Shaping an antibody to a helical face of a DUF7079 protein

This site poses a mixed chemical problem: exposed aromatic rings, which invite a nonpolar covering, lie among lysines and arginines, which need water or polar partners. The target is a DUF7079 domain-containing protein from Flavobacteriaceae, and the binder is an antibody Fv. Every structure and every effect on binding described here comes from computational prediction, with nothing measured.

Target sequence: MTLNKTIERRKPIWNVISEFYLDTELQEADYDRISKTLMASGFDIEELKAMDLYEVFPVLKENLLSAAGVWNGFDENWLHEACEKVYLKRKNRFFRWKIMCYNRFLYWMRKDHWIEMENRIKMRDYNSNRCTNP

Starting design: VH: EVQLVQSGAEVKKPGASVKVSCKASGYTITDYMHHWVRQAPGQGLEWIGGIFLGVGMAIYRRKFQGRVTMTADTSTSTVYMELSSLRSEDTAVYYCAREDYDFSLYWGQGTLVTVSS VL: DVQVTQSPSSLSASVGDRVTITCRSSQSLRDSDENSFFSWYLHKPGKAPQLLIYEVSNLESGVPDRFSGSGSGTDFTLTISSLQPEDFATYYCMQLYGPTATFGQGTKVEIK

Predicted complex (target, then binder):
Amino acid sequence: MTLNKTIERRKPIWNVISEFYLDTELQEADYDRISKTLMASGFDIEELKAMDLYEVFPVLKENLLSAAGVWNGFDENWLHEACEKVYLKRKNRFFRWKIMCYNRFLYWMRKDHWIEMENRIKMRDYNSNRCTNP
Amino acid sequence: EVQLVQSGAEVKKPGASVKVSCKASGYTITDYMHHWVRQAPGQGLEWIGGIFLGVGMAIYRRKFQGRVTMTADTSTSTVYMELSSLRSEDTAVYYCAREDYDFSLYWGQGTLVTVSS
Amino acid sequence: DVQVTQSPSSLSASVGDRVTITCRSSQSLRDSDENSFFSWYLHKPGKAPQLLIYEVSNLESGVPDRFSGSGSGTDFTLTISSLQPEDFATYYCMQLYGPTATFGQGTKVEIK
């Protein structure tokens, strides 16, 4: 898969994960929409969490630290360019270690969002398996 | 050359507080997470907590929450751990440690804190 | 909270013996959220703990190759292929999981 195809596949995931960084409270309809996009991506939950941690969080962690947050969404072109830049260095050992250090203190601010995604993805897998079994 | 040099041994009475220092050299302390670990006589190693100056925050093991404070002074490249309301069970060697990017610990020499009535 | 169970708590051995120490964690080693990492330390009285093995199986620089680490998931092993006089010490595994470092209880290796 070419780099351009890889980046295009990730952009919808970056968009919905970025909503975990807004100051507005997410509602049931938001979680339903986000989880549908994540499930359609073809990435498993562990990969999606890694995309959050190493591709989105490095770009948006400062919004978690700021009293003046973003309420209506991040500029899409800016978000994609920033996440792509970070994506290109995501496997660097020092970068990964430093990001994990930040996340140890900041994950609690989006932990509940990921619990919602896990529950919805797990429940959908269960229902799908029941529908396909004789 | 990376070094962590801790303050000297202390003798305290129950109810007092102790503040142990850990002077770092050979690196910038704001770039690394630092941990504190203790070993009571005849016991194993016990993690107390850690501090990351990149966010200016500390995390403590629940057992020590409310009694421990971890701080730093970047101008002297020193990290600190203060433990209050000391009891005889707090008698231990206290270590500071820097977490490396391979997720291992680089240790200071240890500080004996003795709590006796 | 993560728990790490180390066994045995002590052992007696002679120079030249093969020694195996195990740790079992209540939390599987995973890389997806608050990540966990696993290391082994040697500790002698009056000295700082010494790193032997990091990231499960990587030998620290300057550590003799008679030390090796292995494992995955919840089960991890330190092996000393031929015990030397300087190896009589207490050994600890450590799991770094999320913000916390959790040590095994220790294994004291004593001369027989």

The prefixes H: and L: mark the binder's heavy and light chains, each numbered sequentially, and residues without a prefix belong to the target. Each step alters the incumbent, meaning the best design so far, and is compared with it.

Step 1. Problem: What does H:Tyr32Gln + H:Asp100Thr + L:Asn35Leu do to the starting design? Solution: It is predicted to improve binding and becomes the incumbent. H:Tyr32 in CDR-H1 rests against Trp97, which the glutamine only grazes. H:Thr100 keeps a backbone hydrogen bond to Trp97, while L:Leu35 gives up a faint contact with Met100. These contacts do not explain the gain.

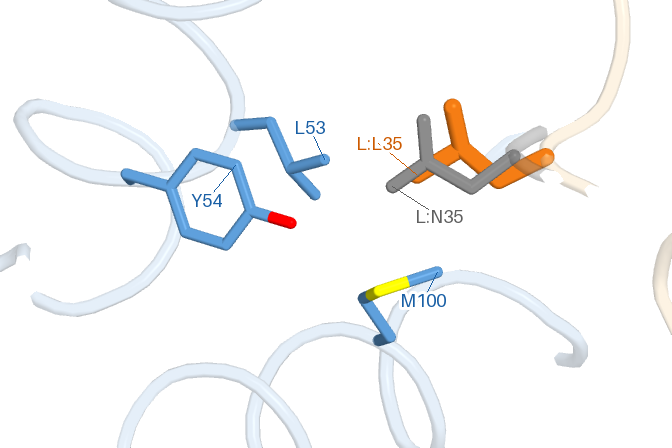
L:Asn35Leu is shown near Leu53, Tyr54 and Met100, with the old side chain gray, the new one orange and target residues blue. These views use one predicted model apiece and draw its polar contacts as dashes; some don't hold up in repeat predictions, and the text doesn't count them.

Step 2. Problem: How does H:Phe52Trp + H:Gly54Asp fare in CDR-H2? Solution: The variant is a poorer predicted binder and is set aside. The tryptophan adds Trp97 and Lys98 to the phenylalanine's contacts with Cys101, Tyr102 and Phe105. The aspartate forms a salt bridge with Lys98 and a hydrogen bond to Tyr102. However, H:Asp31 loses its own bridge to Lys98, H:Val55 leaves Phe105, and H:Glu99 loses its hydrogen bond to Trp97. The new contacts may displace more useful ones.

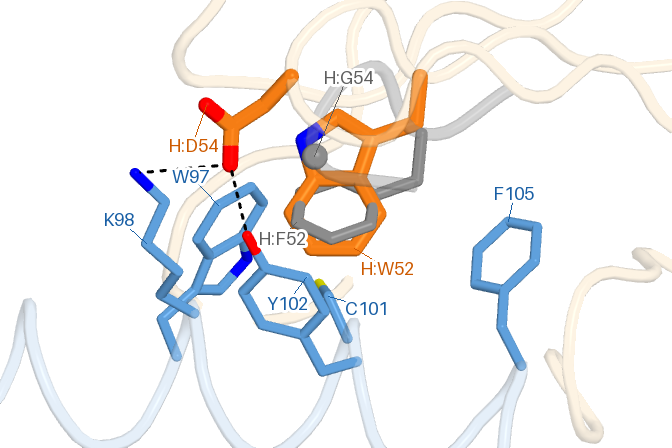
H:Phe52Trp + H:Gly54Asp is shown with Trp97, Lys98, Cys101, Tyr102 and Phe105.

Step 3. Problem: What follows from H:Thr100Phe + H:Tyr101Asn + L:Leu96Tyr? Solution: A far weaker binder is expected, so the incumbent stays. Both CDR-H3 positions disengage, losing the backbone bond to Trp97 and the tyrosine's packing against Arg93, Phe94 and Trp97. The antibody shifts, L:Tyr96 reaches Asn92 and Phe94, and three heavy-chain residues come off Phe105. Uncovering these aromatic rings plausibly accounts for much of the cost.

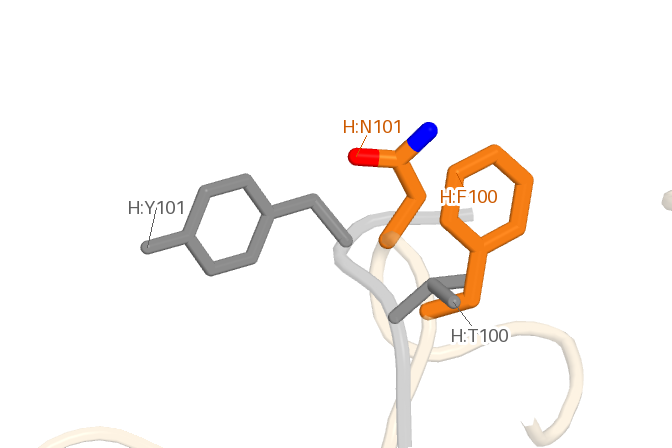
H:Thr100Phe + H:Tyr101Asn is shown with the old binder laid onto the new pose and no target residue near enough to draw.

Step 4. Problem: What is the effect of H:Asp31Asn + L:Ser32Asp? Solution: The pair is predicted to be strongly deleterious and is dropped. Neutral H:Asn31 lies against Trp97 and gives up the salt bridge to Lys98, while L:Asp32 brings a negative charge close to Glu46, where the serine has no steady contact. The pose moves, and the bridge from L:Glu55 to Arg93 breaks. Lost attraction and added repulsion probably both contribute.

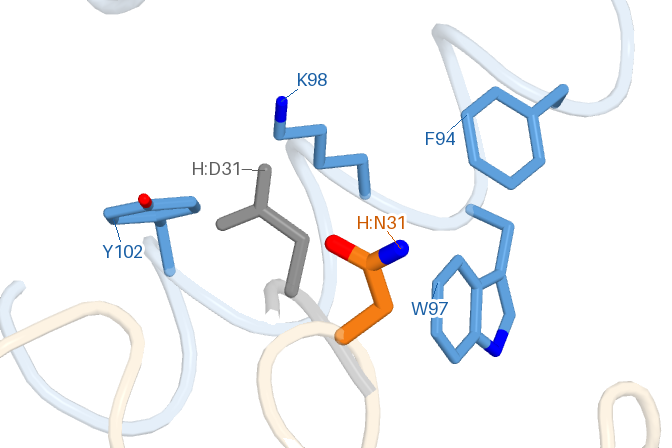
H:Asp31Asn is shown with Phe94, Trp97, Lys98 and Tyr102.

Step 5. Problem: How does H:Met33Ile + L:Leu35Asn compare with the incumbent? Solution: It is a better predicted binder and is carried forward. The isoleucine keeps the methionine's contacts with Cys101 and Phe105 but releases Trp97. The restored asparagine, unlike the leucine, sits against Met100 and Arg104 and hydrogen-bonds to Asn103. H:Gln32 also gains Trp97 and H:Val55 gains Leu106. Together these seem to outweigh losses elsewhere, including the L:Glu55 bridge, though neither replacement is tested alone.

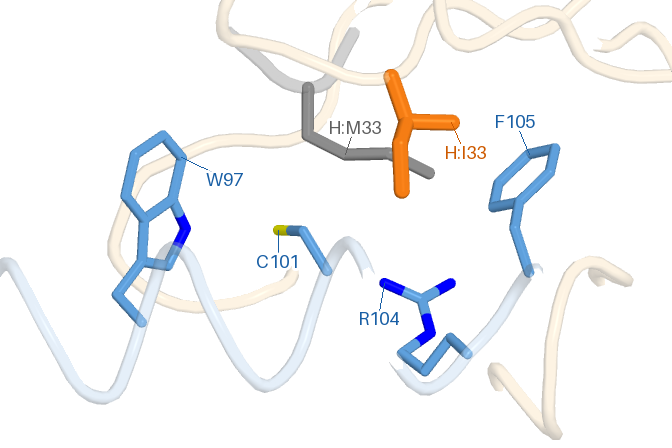
H:Met33Ile is shown with Trp97, Cys101, Arg104 and Phe105.

Step 6. Problem: What happens with H:Phe52Tyr + H:Glu99Asp + L:Asn35Phe? Solution: The set is predicted to impair binding and is not kept. H:Tyr52 touches the same residues as the phenylalanine, and the shorter H:Asp99 still pairs with Arg104. The clearer change is in CDR-L1, where L:Phe35 trades Met100 and the Asn103 hydrogen bond for Tyr107, and L:Asp33 loses its hold on that tyrosine. The new ring may crowd out its neighbour.

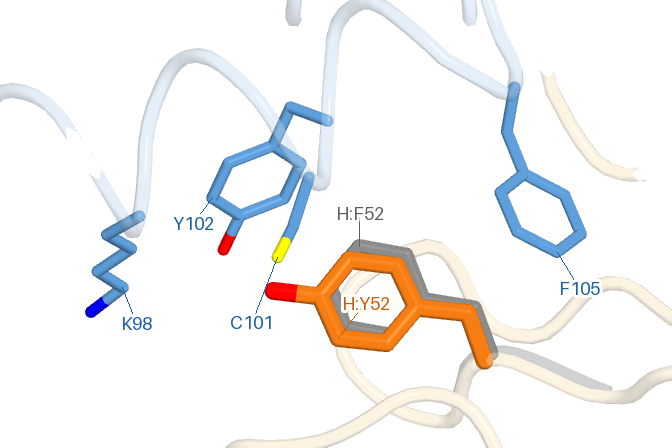
H:Phe52Tyr is shown with Lys98, Cys101, Tyr102 and Phe105.

Step 7. Problem: Where does H:Gly54Asp + H:Tyr101Phe leave the design? Solution: The pair is predicted to be neutral, and the incumbent is retained. H:Asp54 hydrogen-bonds to Tyr102, which the glycine hardly reaches. H:Phe101 preserves the packing against Phe94 and Trp97 and adds Arg93. Unless the two effects cancel, this suggests that the ring at H:101 matters more than its hydroxyl, and that the extra hydrogen bond adds little.

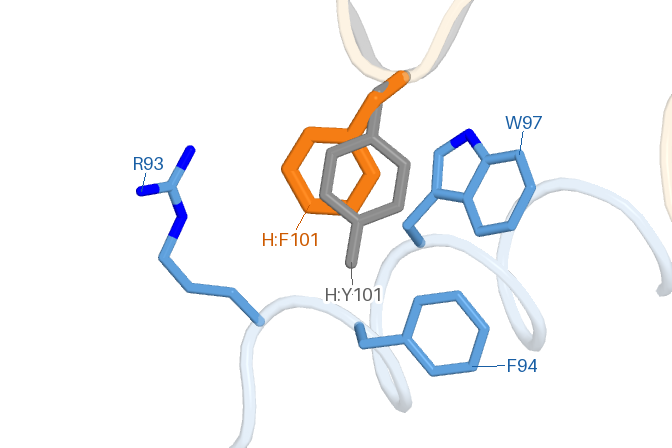
H:Tyr101Phe is shown with Arg93, Phe94 and Trp97.

Step 8. Problem: What comes of H:Gly54Tyr + L:Gly98His? Solution: The variant is expected to be a much weaker binder and is discarded. In the incumbent, H:Gly54 brushes Tyr102, and L:Gly98 in CDR-L3 makes a backbone hydrogen bond to Arg104. The variant cannot be placed reliably on the target, so its contacts are unknown. One or both glycine sites may lack room for a ring.

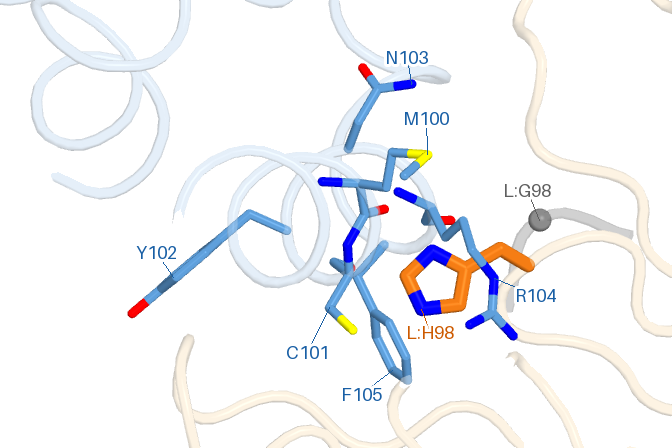
L:Gly98His is shown with target residues Met100 through Phe105, the variant being laid onto the earlier design's pose.

Step 9. Problem: How does H:Asp31Glu + H:Ile33Thr fare in CDR-H1? Solution: It is predicted to be deleterious, leaving the incumbent in place. Either acid at H:31 only skims Trp97 and Lys98 in this comparison. The threonine keeps Phe105 but loses Cys101, and L:Leu96 comes off Arg104, although H:Val55 and H:Phe103 gain contacts. A smaller, more polar side chain probably covers this nonpolar patch less well.

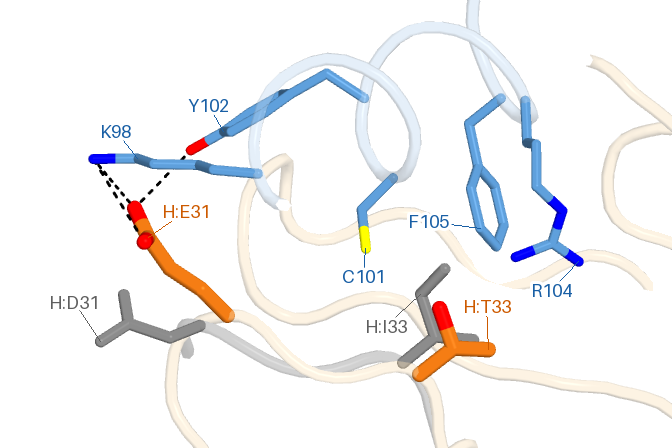
H:Asp31Glu + H:Ile33Thr is shown with Lys98, Cys101, Tyr102, Arg104 and Phe105.

Step 10. Problem: What does H:Gln32Phe + L:Glu34Leu do? Solution: The pair is predicted to be beneficial and gives the new incumbent. H:32 still lies against Trp97 and L:34 against Tyr107, but both side chains are now hydrophobic. The gain comes despite the loss of the glutamate's salt bridge to Lys111. Nonpolar partners may suit these rings better, and L:Asp33 no longer sitting near the like charge of Glu46 may also help.

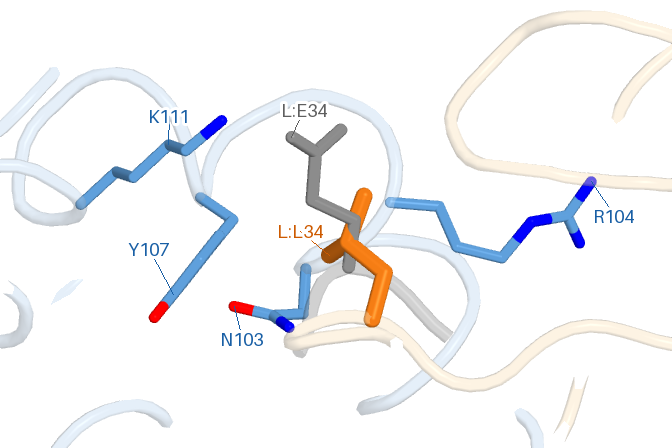
L:Glu34Leu is shown with Asn103, Arg104, Tyr107 and Lys111.

Step 11. Problem: What is the result of H:Val55Met + H:Asp102Trp + L:Pro99Ile? Solution: A poorer predicted binder emerges, and it is passed over. The methionine meets Tyr102, Phe105 and Leu106 just as the valine does, and L:Ile99 adds Arg104 to the proline's contact with Phe105. H:Trp102 substitutes simple packing for a salt bridge to Arg93, while H:Thr100 loses its backbone bond to Trp97. The added bulk apparently fails to repay these polar losses.

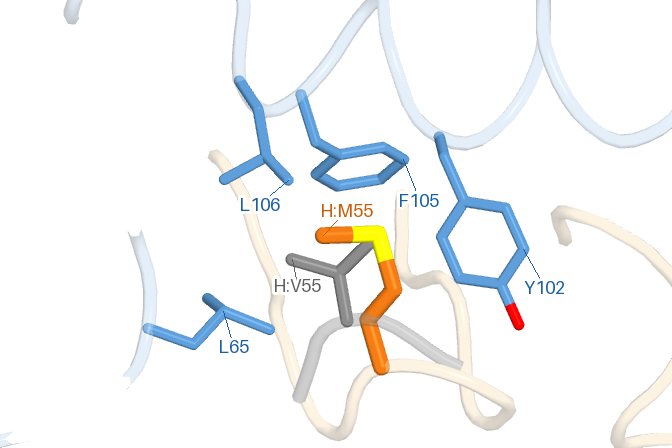
H:Val55Met is shown with Leu65, Tyr102, Phe105 and Leu106.

Step 12. Problem: How does the design respond to H:Phe52Tyr + H:Gly54Ala + H:Tyr101Gly? Solution: Weaker binding is expected, so the incumbent stands. H:Tyr52 retains the phenylalanine's partners, and H:Ala54 settles against Tyr102. With no side chain, H:Gly101 loses Phe94 and scarcely reaches Trp97. That missing ring is a likely cause, though the other replacements cannot be excluded.

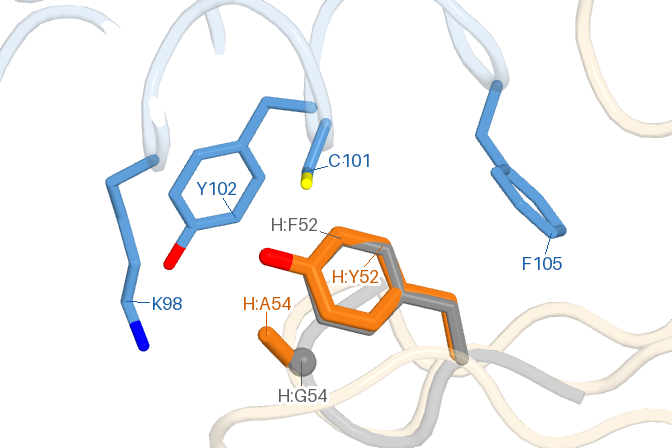
H:Phe52Tyr + H:Gly54Ala is shown with Lys98, Cys101, Tyr102 and Phe105.

Step 13. Problem: What follows from H:Ile33Pro + L:Leu96Glu? Solution: The pair is predicted to impair binding severely and is rejected. The proline keeps Cys101 and Phe105 and adds Trp97, while the glutamate turns packing against Arg104 into a salt bridge. The contacts therefore do not explain the result. Proline may strain the backbone, or the glutamate may be costly to strip of water.

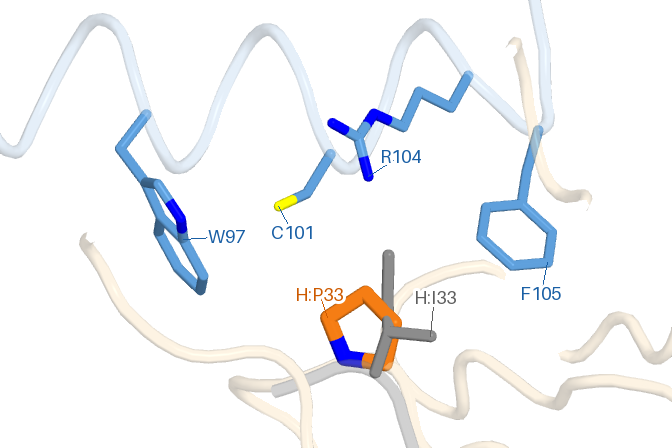
H:Ile33Pro is shown with Trp97, Cys101, Arg104 and Phe105.

Step 14. Problem: What happens with H:Val55Gly + L:Pro99Tyr? Solution: This is a far poorer predicted binder and is not adopted. The valine covers Tyr102, Phe105 and Leu106, whereas the glycine merely grazes Tyr102. L:Tyr99 keeps Phe105 and adds a hydrogen bond between its backbone and that of Arg104. Contacts also rearrange elsewhere, with H:Thr100 losing its bond to Trp97, H:Tyr101 leaving Phe94 and L:Asn35 leaving Met100. Removing bulk from one loop while adding it to another may spoil the wider fit.

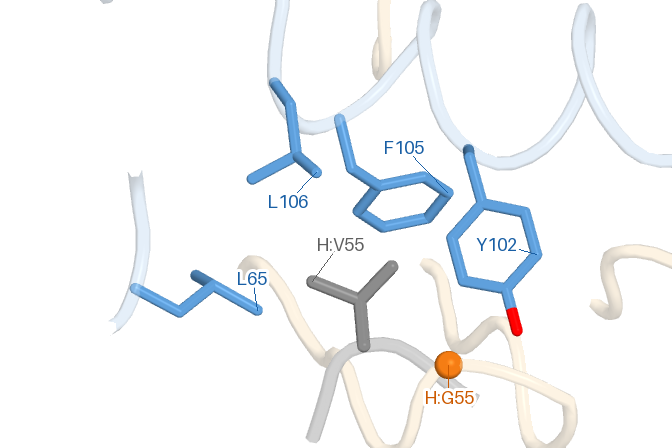
H:Val55Gly is shown with Leu65, Tyr102, Phe105 and Leu106.

Step 15. Problem: How does H:Ile33Phe + H:Phe52Leu compare? Solution: It is predicted to be highly deleterious, and the incumbent remains. H:Phe33 keeps Phe105 but exchanges Cys101 for Arg104. H:Leu52 touches the same residues as the ring it replaces, yet nearby H:Val55 loses Phe105 and Leu106. Since all these side chains are hydrophobic, shape appears to matter around Phe105.

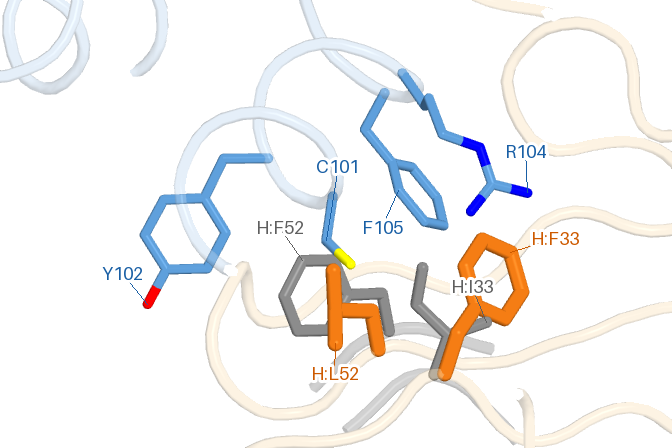
H:Ile33Phe + H:Phe52Leu is shown with Cys101, Tyr102, Arg104 and Phe105.

Step 16. Problem: What is the effect of H:Phe103Leu + L:Gly98Asp? Solution: A much weaker binder is expected, and the pair is dropped. H:Phe103 presses against Trp97 and Met100, which the leucine hardly reaches. L:Asp98 loses the backbone bond to Arg104 and, despite its charge, forms no salt bridge there. The antibody shifts, and L:Asp33 parts from Lys49 and Tyr107. Two anchoring points seem to loosen together.

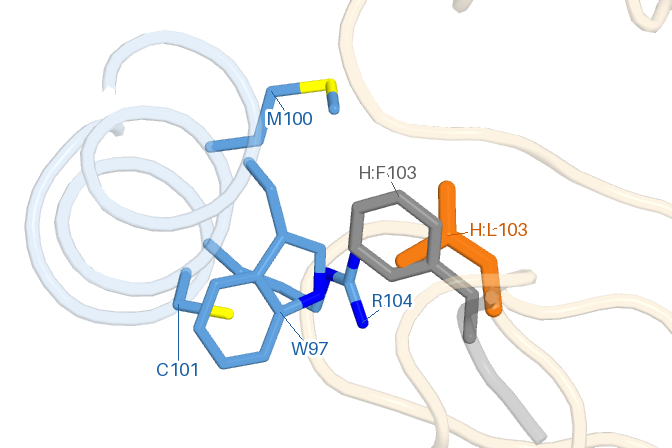
H:Phe103Leu is shown with Trp97, Met100, Cys101 and Arg104.

The best design overall is the incumbent from step 10, a far better predicted binder than the start, with a confidently modelled interface. Its net changes are H:Tyr32Phe + H:Met33Ile + H:Asp100Thr + L:Glu34Leu.

Final design: VH: EVQLVQSGAEVKKPGASVKVSCKASGYTITDFIHHWVRQAPGQGLEWIGGIFLGVGMAIYRRKFQGRVTMTADTSTSTVYMELSSLRSEDTAVYYCARETYDFSLYWGQGTLVTVSS VL: DVQVTQSPSSLSASVGDRVTITCRSSQSLRDSDLNSFFSWYLHKPGKAPQLLIYEVSNLESGVPDRFSGSGSGTDFTLTISSLQPEDFATYYCMQLYGPTATFGQGTKVEIK

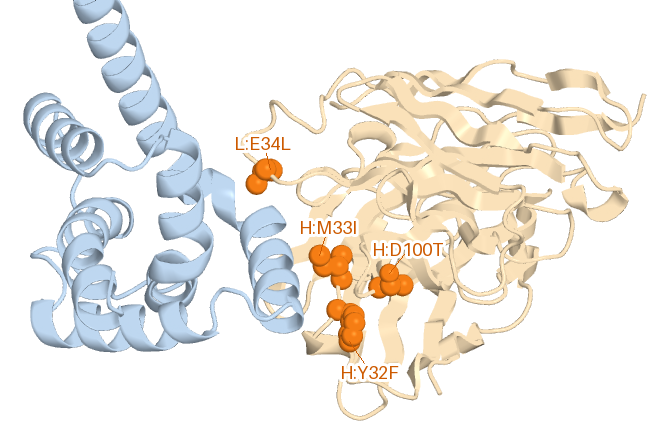
The whole final complex is shown with the target pale blue, the binder pale orange and the side chains that differ from the start as orange spheres.

What, then, does this target want from a binder? The predictions favor closely fitted nonpolar cover for two patches. Around Phe94, Trp97 and Met100, that means aromatic rings at H:32, H:101 and H:103. Around Cys101, Tyr102, Phe105 and Leu106, it means branched H:Ile33 and H:Val55 beside H:Phe52, supported by H:Met57, H:Ile59 and L:Pro99. Nearby, L:Leu34 covers Tyr107.

The favored design also pairs acids with the surrounding bases: H:Asp31 with Lys98, H:Glu99 with Arg104, H:Asp102 with Arg93 and L:Asp33 with Lys49. Backbone hydrogen bonds link H:Thr100 to Trp97 and L:Gly98 to Arg104.

Because the replacements come in groups, advice on any single position is an inference. With that caution, the predictions favor keeping glycine at L:98, and they argue against shrinking H:55, H:101 or H:103, reshaping H:Ile33 or H:Phe52, or placing an acid beside Glu46. An added salt bridge or hydrogen bond is no assurance of better predicted binding, so each should be weighed against the contacts it disturbs.